The target, microsomal glutathione S-transferase 3 from Dimargaritaceae: MPTVLTIDPNFGWSVLASLAMGVQCFVTGGSVAAARKKYKVPHPDCGAGRHASKLSDEDWEKFNVIQRCHLNYVEMISLAQSSVLLAGLFFPRVAGALGLSYLFGRFLYARGYVGGNPQARAPGFMIVLLSNVGMIGAAGYGALQLLGYL

The starting binder, a nanobody of 125 residues: QVQLVESGGGSVQAGGSLRLSCAASGYTSSLRYFGWFRQAPGKEREGVAALFKSSGKTYYADSVKGRFTVSLDNAKNTVYLQMNSLKPEDTALYYCAAGKLALGYLFSPESYDYWGQGTQVTVSA

Backbone model:
Amino acid sequence: MPTVLTIDPNFGWSVLASLAMGVQCFVTGGSVAAARKKYKVPHPDCGAGRHASKLSDEDWEKFNVIQRCHLNYVEMISLAQSSVLLAGLFFPRVAGALGLSYLFGRFLYARGYVGGNPQARAPGFMIVLLSNVGMIGAAGYGALQLLGYL
Amino acid sequence: QVQLVESGGGSVQAGGSLRLSCAASGYTSSLRYFGWFRQAPGKEREGVAALFKSSGKTYYADSVKGRFTVSLDNAKNTVYLQMNSLKPEDTALYYCAAGKLALGYLFSPESYDYWGQGTQVTVSA
């Protein structure tokens, strides 16, 4: 019988969650591209350049919340994706559930942020933060068990 | 630490059945998969059956597929190997083993962190 590396099939949820985070983040980038066309803010203007400065205060804010929603995801995604995969090595069902919670938090964050009241992003961001802390905690706990410290 | 204790070995005639048990004790929350191995005199230790704790997914060596069944009682932290239609070639010292990660080379002894003492199974013609 040849030696074959095998993983608990429930790890598949961690993989799907990680991939879904990448796709979700990419989709928010598409929203920025659409906003650049709508508000006529071409590259390399990032919301403070000569094109964006011509917008009314209202249109400037609408453009910038869309861009900020995407950039927030970009800033945090490497930790989220690595954490869900690492947590899945030890707690594959828990990692999958927390990854799904993270995705839902990102959905609420985007809806709150671009829905006309930036403070409405807070419930979504709280879910994102707690999900990521949970994934880091699960991965760290599993690693300590592996090393024999727990 | 984790301790594994096998039981249920013995002698049986060809065609018979035996059920091996492996009781895990100690820090069992660290265990993610279990395996059964066997070693006949003069031969290398070979993997027989394995099981992942989270999914319950089971794996078998071709030589025992359809005859042996591995299962886990999570409440008792006990792994079983039901051996049916036993053959003289199944005669060996059977070991229970456990690993800490959710992945591994399930039929490679090097992938296992904890081992039992072994229980003898003898199948006479």

The site combines the target's N-terminal loop, which runs through Asp8 and enters a helix at Pro9, with a largely hydrophobic patch from Leu89 to Pro92 and a helix bearing Tyr141, Gln145 and Leu146. The binder's CDR3 lies along the N-terminal loop and reaches the patch, CDR2 gathers around Asp8 and Pro9, and CDR1 faces Gln145. Numbering is sequential along each chain and follows no antibody scheme.

All structures and binding effects here are computed, and none has been tested by experiment. Each trial makes one or more replacements in the best design so far, the incumbent, and is judged against it.

Trial 1 combines Lys100→Thr and Ala102→Trp in CDR3, and the variant underperforms badly in silico. In the incumbent, Lys100 rests against target Leu146 and hydrogen-bonds to its backbone, while Ala102 forms main-chain hydrogen bonds with target Asp8 and Leu89. The variant has no reliable modeled position on the target. Threonine may be too short to reach, or tryptophan too large to fit, but the effects cannot be separated.

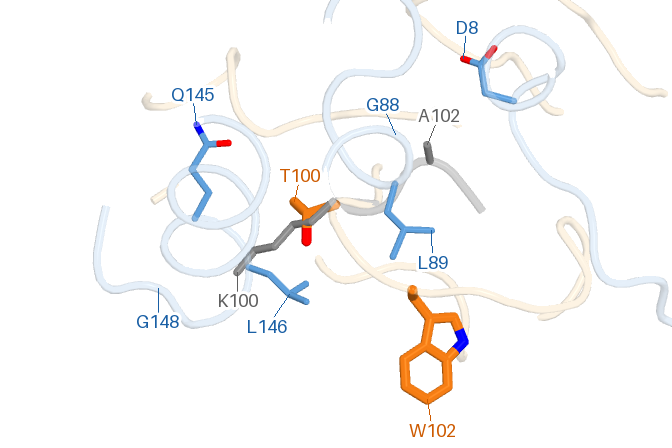
Lys100→Thr and Ala102→Trp are overlaid on the incumbent's pose, with old side chains gray, new ones orange, and target residues including Asp8, Leu89 and Leu146 blue. In every panel, a dashed line is a polar contact in that particular model; the text counts only contacts that most of the models share.

Trial 2, Ser30→Val in CDR1, leaves predicted binding about the same. Valine lies against target Gln145 just as serine does, which suggests that the hydroxyl contributes little. Elsewhere, binder Ala102 trades its packing against target Leu89 for Pro92. The replacement is not kept.

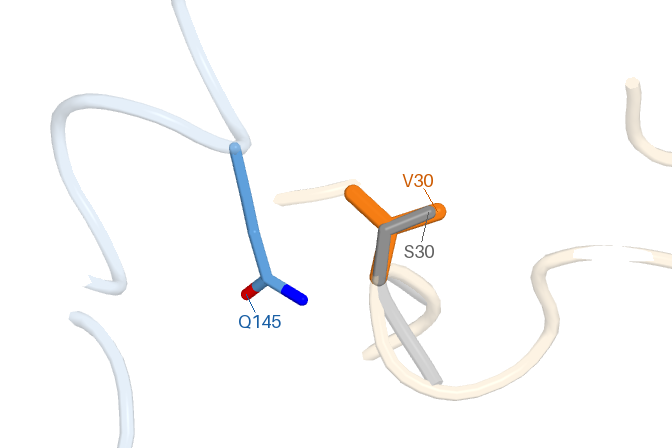
Ser30→Val is shown beside target Gln145.

In trial 3, Phe52→Asn in CDR2 and Ala102→Ser in CDR3 are together predicted to diminish binding sharply. The Phe52 ring spreads across target Thr6, Ile7 and Asp8, and Ala102 touches target Leu89. Both replacements bring polar groups, which are costly to bury without hydrogen-bond partners. Either could be responsible, and the new complex is too uncertain to tell.

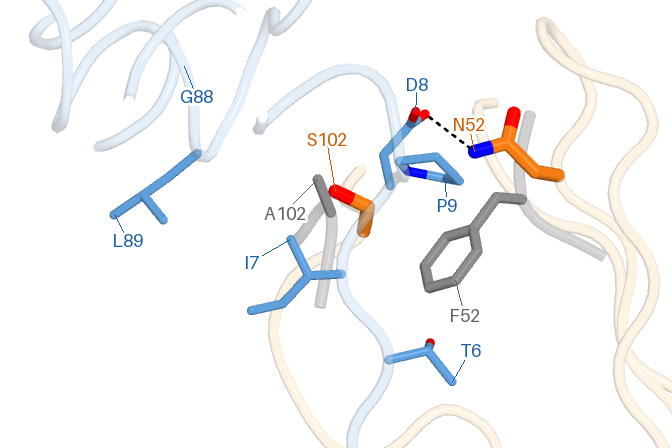
Phe52→Asn and Ala102→Ser appear with target Thr6 to Pro9, Gly88 and Leu89.

Trial 4 makes Gly104→Pro in CDR3, which underperforms by a wide margin in silico. Gly104 pairs with target Thr6 through a backbone hydrogen bond. Proline has no amide hydrogen and restricts the main chain, so it plausibly disrupts that pairing, although no dependable pose emerges to show this.

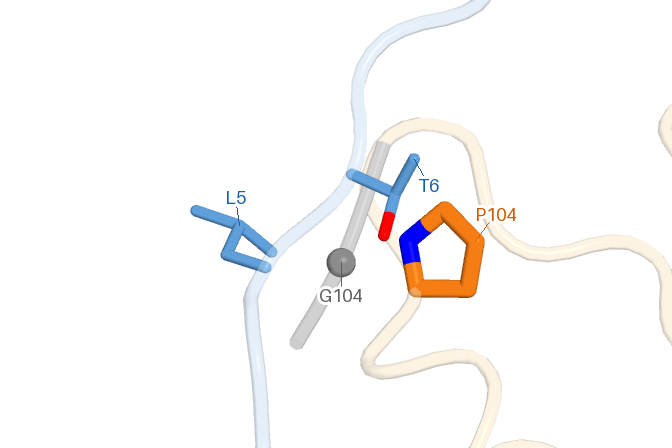
Gly104→Pro is drawn next to target Leu5 and Thr6.

Gly104→Asn, in trial 5, is predicted to diminish binding. Asparagine keeps the amide hydrogen and tolerates some backbone shapes typical of glycine, so in principle it could still pair with target Thr6. Its contacts are unresolved, but the loss suggests little room for a side chain where the chains meet.

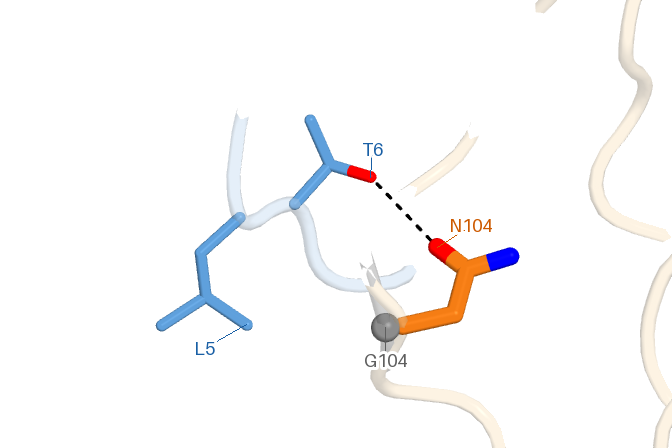
Gly104→Asn is shown with target Leu5 and Thr6.

Trial 6 pairs Gly104→Ser with Leu106→Tyr, and predicted binding falls steeply. Both original residues meet target Thr6, glycine through its backbone and leucine through packing. The variant cannot be placed with confidence. Even serine may be too much at position 104, though the larger tyrosine could equally account for the loss.

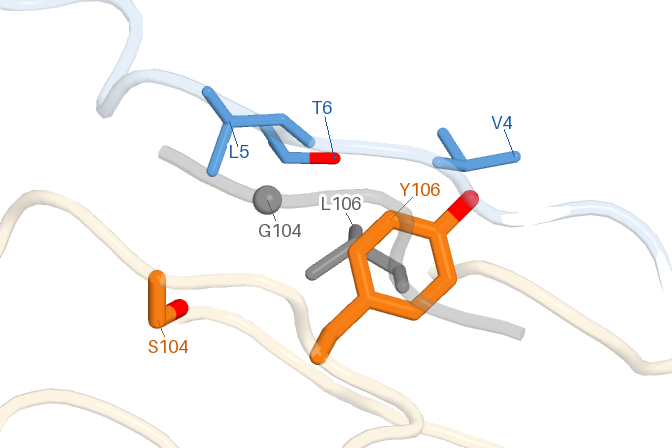
Gly104→Ser and Leu106→Tyr appear alongside target Val4, Leu5 and Thr6.

With Ser54→Arg in CDR2, trial 7 greatly underperforms the incumbent in silico. Ser54 hydrogen-bonds to target Asn10, bonds through its backbone to Asp8, and sits against Pro92. No trustworthy arrangement is found for the variant. A likely reading is that long, charged arginine cannot fit where a compact hydroxyl serves.

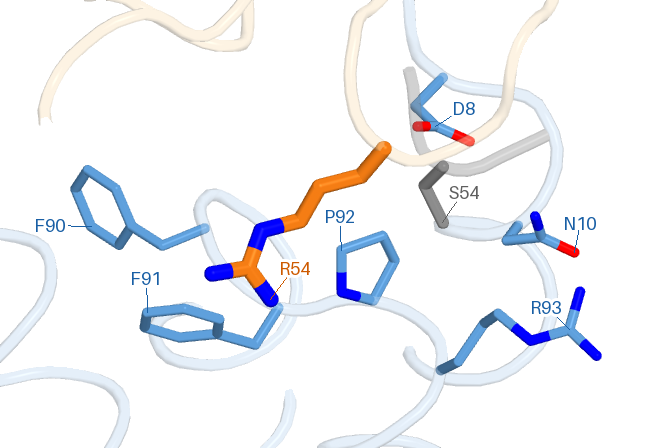
Ser54→Arg is shown among target Asp8, Asn10 and Phe90 to Arg93.

Trial 8, Phe52→Tyr, is predicted to diminish binding. The replacement only adds a hydroxyl to the ring that covers target Thr6, Ile7 and Asp8, yet the binding geometry becomes uncertain. Perhaps the tip of the ring lacks either the space or a partner for a polar group.

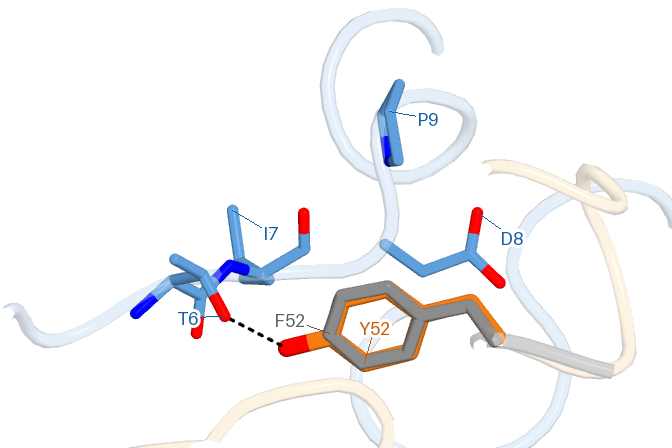
Phe52→Tyr is drawn against target Thr6, Ile7, Asp8 and Pro9.

Trial 9 introduces Ser29→Tyr and Arg32→Phe in CDR1, and the pair underperforms severely in silico. Ser29 only grazes target Gln145, whereas Arg32 hydrogen-bonds to Gln145 and the Phe90 backbone and leans on Phe90 and Phe91. A phenylalanine side chain cannot supply those bonds. Their loss is a reasonable explanation, but without a credible pose, crowding by tyrosine remains possible too.

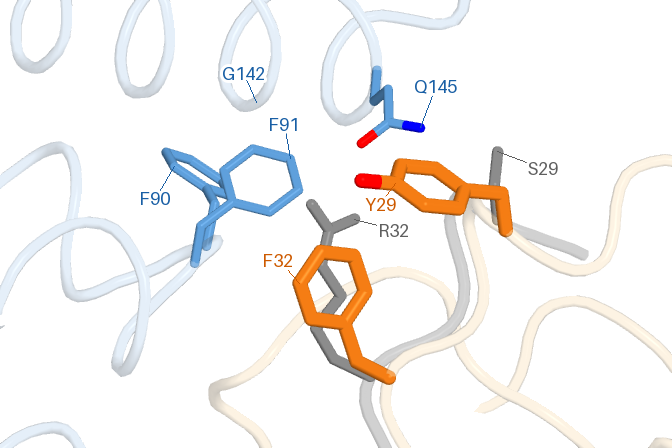
Ser29→Tyr and Arg32→Phe appear with target Phe90, Phe91, Gly142 and Gln145.

In trial 10, Tyr105→Val in CDR3 performs on a par with the incumbent in silico. Valine packs along target Thr3, Val4 and Leu5, as tyrosine does, so this contact seems to need neither the ring nor its hydroxyl. The starting design remains the incumbent.

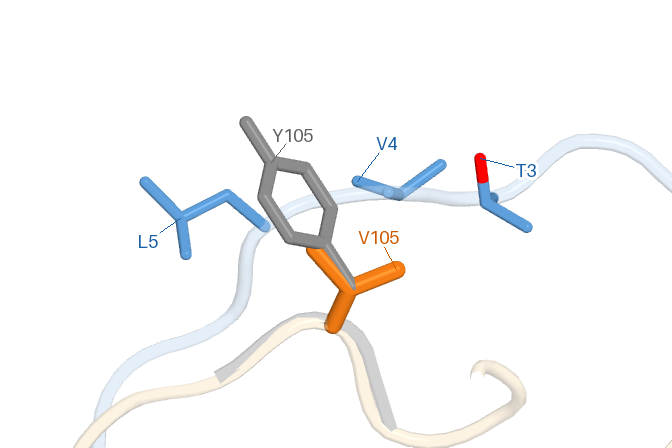
Tyr105→Val is shown along target Thr3, Val4 and Leu5.

Trial 11 makes Ala102→Ile, which is predicted to boost binding. Where alanine packs only against target Leu89, isoleucine also reaches Ile7, Phe11, Phe90 and Pro92. The backbone bond to Asp8 survives, while the one to Leu89 goes. Binder Lys100 also loses its hydrogen bond to target Leu146, and binder Ser30 and Arg32 lose their packing against target Gln145 and Phe91, respectively. Filling a hydrophobic pocket between two target segments apparently outweighs these losses. This variant becomes the incumbent.

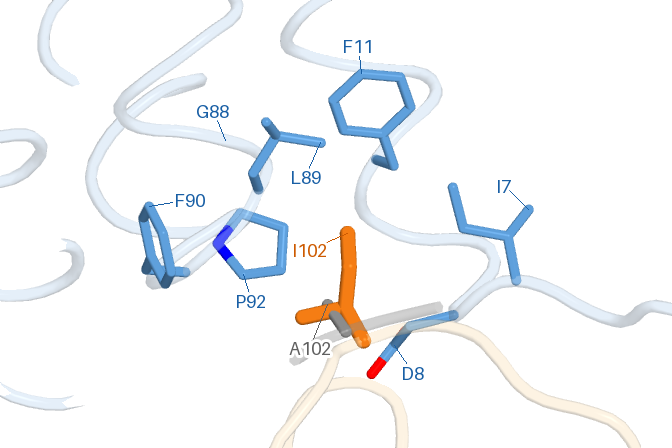
Ala102→Ile is shown with target residues including Ile7, Phe11, Leu89, Phe90 and Pro92.

Ile102→Leu, in trial 12, underperforms the new incumbent in silico. Leucine matches isoleucine in size but branches farther from the backbone, and it yields no well-defined complex. The pocket around target Ile7, Phe11 and Leu89 therefore seems to select for shape as well as hydrophobicity.

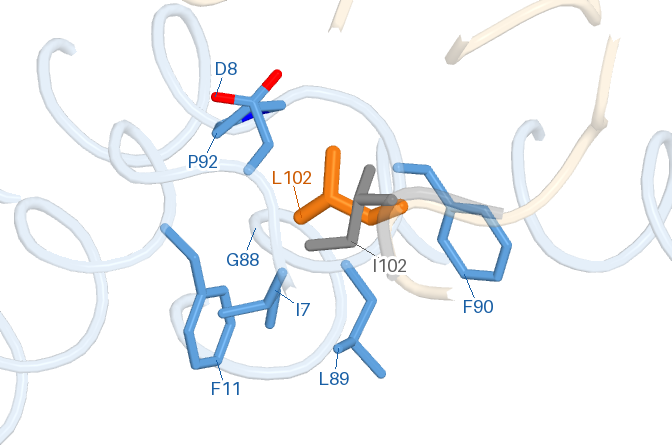
Ile102→Leu is drawn near target Ile7, Asp8, Phe11, Leu89 and Pro92.

Trial 13 makes Ile102→Phe, and the predicted loss of binding is large. A rigid ring may overfill the space that isoleucine occupies and strain the backbone bond to target Asp8, though the new contacts cannot be established. Ile102 stays.

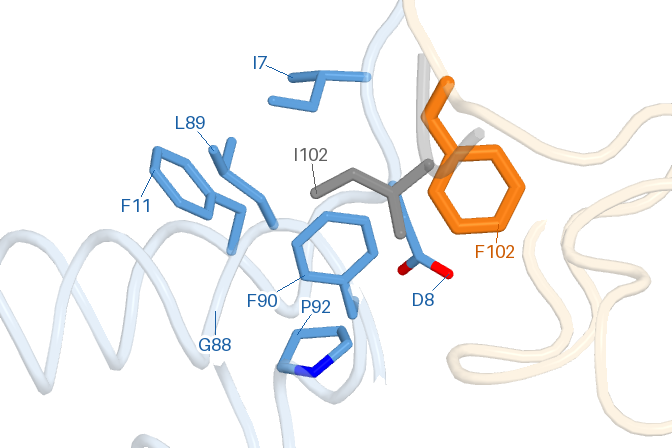
Ile102→Phe is overlaid on the incumbent's pose, near target Ile7, Phe11, Leu89, Phe90 and Pro92.

In trial 14, Phe52→Lys is predicted to diminish binding greatly. A flexible, charged chain takes the place of the flat surface over target Thr6, Ile7 and Asp8. Lysine might in principle pair with Asp8, but no convincing bound arrangement appears. Taken with the tyrosine result, this suggests a preference for an entirely nonpolar ring.

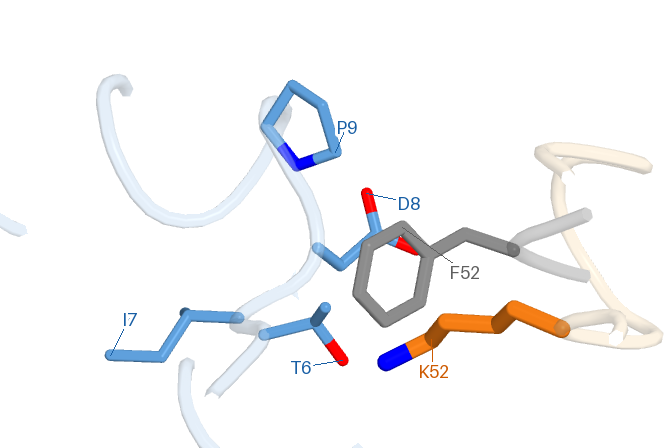
Phe52→Lys appears beside target Thr6, Ile7, Asp8 and Pro9.

Trial 15 makes Ser30→Val in the design carrying Ile102, and the variant outperforms the incumbent in silico. Both serine and valine merely brush target Gln145, and binder Tyr27 loses its packing against that residue, so the contacts do not explain the gain. The same replacement is neutral in trial 2, a reminder that a predicted effect can depend on the rest of the sequence. Val30 is carried forward.

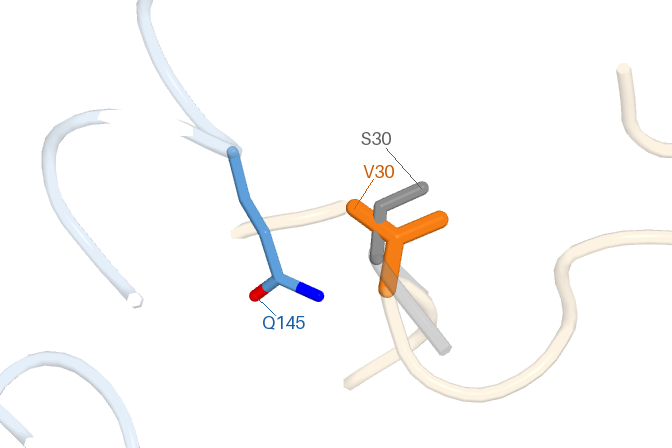
Ser30→Val is drawn with target Gln145.

Trial 16 combines Tyr33→Arg in CDR1 with Leu103→Phe in CDR3, and the pair is predicted to boost binding substantially. Neither tyrosine nor arginine at position 33 makes a consistent contact with the target. Leu103 packs against target Leu5 and Ile7, Phe103 against Ile7 alone, and binder Phe52 gains a contact with target Pro9. The new ring may seat better on Ile7, or arginine may influence the binder's loops indirectly. The contacts offer little to explain so large a gain, and neither replacement is tested alone. Both pass into the incumbent.

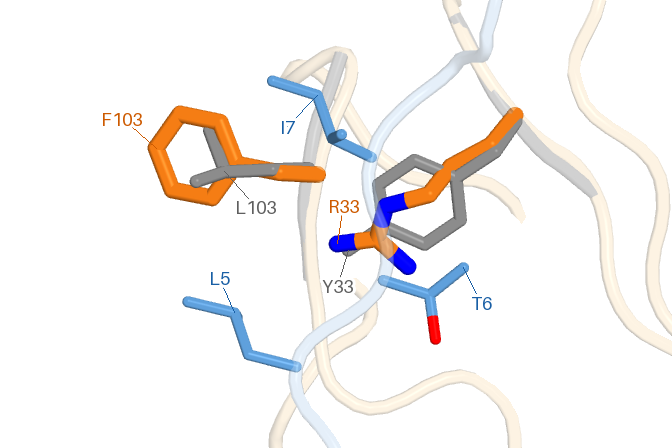
Tyr33→Arg and Leu103→Phe are shown with target Leu5, Thr6 and Ile7.

With Ser54→Lys, trial 17 underperforms heavily in silico. In this incumbent, Ser54 bonds through its backbone to target Asp8 and Asn10, bonds through its side chain to Asn10, and touches Pro92. The lysine variant has no clear placement. As with arginine, length may be the difficulty, and nearby target Arg93 could also disfavor a positive charge.

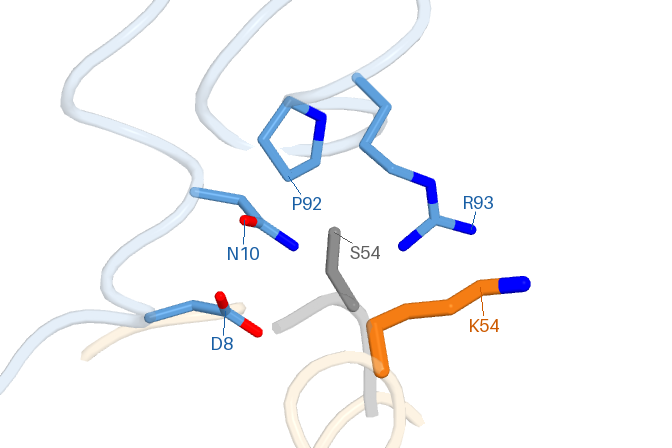
Ser54→Lys is shown among target Asp8, Asn10, Pro92 and Arg93.

Trial 18, Lys57→Arg in CDR2, leaves predicted binding essentially unchanged. Both side chains are long and positively charged, and both rest on target Pro9, so they appear interchangeable here. The incumbent keeps Lys57.

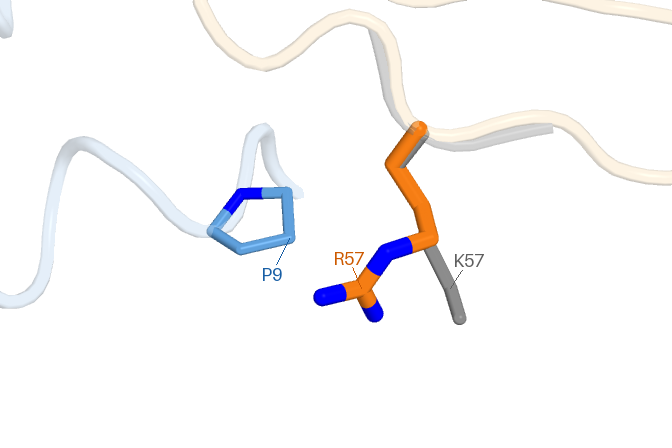
Lys57→Arg is drawn beside target Pro9.

The best design overall is the one from trial 16: QVQLVESGGGSVQAGGSLRLSCAASGYTSVLRRFGWFRQAPGKEREGVAALFKSSGKTYYADSVKGRFTVSLDNAKNTVYLQMNSLKPEDTALYYCAAGKLIFGYLFSPESYDYWGQGTQVTVSA

It carries Ser30→Val, Tyr33→Arg, Ala102→Ile and Leu103→Phe. It far outperforms the starting nanobody in silico, and its interface is modeled with confidence.

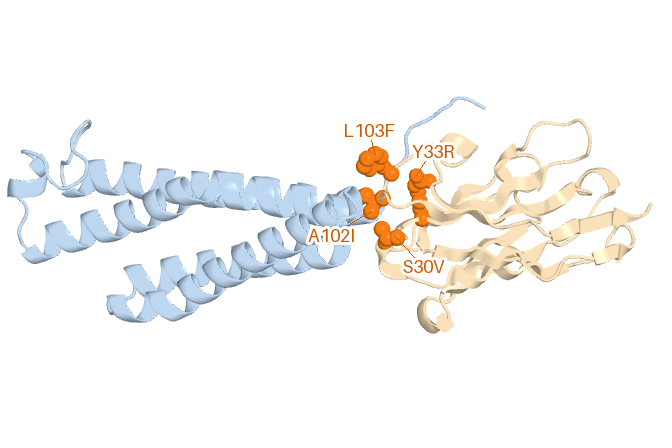
The final complex is shown with the target pale blue, the binder pale orange, and the side chains that differ from the start as orange spheres.

Against this target, the predictions favor a CDR3 that pairs its backbone with the N-terminal loop, binder position 102 with target Asp8 and position 104 with Thr6. Isoleucine is the best residue tried at 102, where it finally packs among target Ile7, Phe11, Leu89 and Pro92, and glycine is the best tried at 104. In CDR2, they favor a nonpolar phenylalanine ring at 52 over target Thr6 to Pro9, and a small, hydrogen-bonding serine at 54 beside Asp8 and Asn10.

Binder Ser55 adds hydrogen bonds to target Asp8, and binder Tyr27, Ser29 and Arg32 bond to target Gln145, although none of these is tested on its own. Arg33 and Phe103 are favored as a pair, and Val30 is favored once Ile102 is present. There is some latitude at 57, which accepts lysine or arginine, and at 105, which accepts tyrosine or valine.

The predictions argue against leucine or phenylalanine at 102, proline or asparagine at 104, tyrosine or lysine at 52, and long, positively charged side chains at 54. Paired replacements give more tentative reasons to avoid tryptophan or serine at 102 and to retain Arg32. Overall, they favor a binder that fills the hydrophobic pocket with a closely fitting side chain while keeping its backbone against the target's N-terminal loop.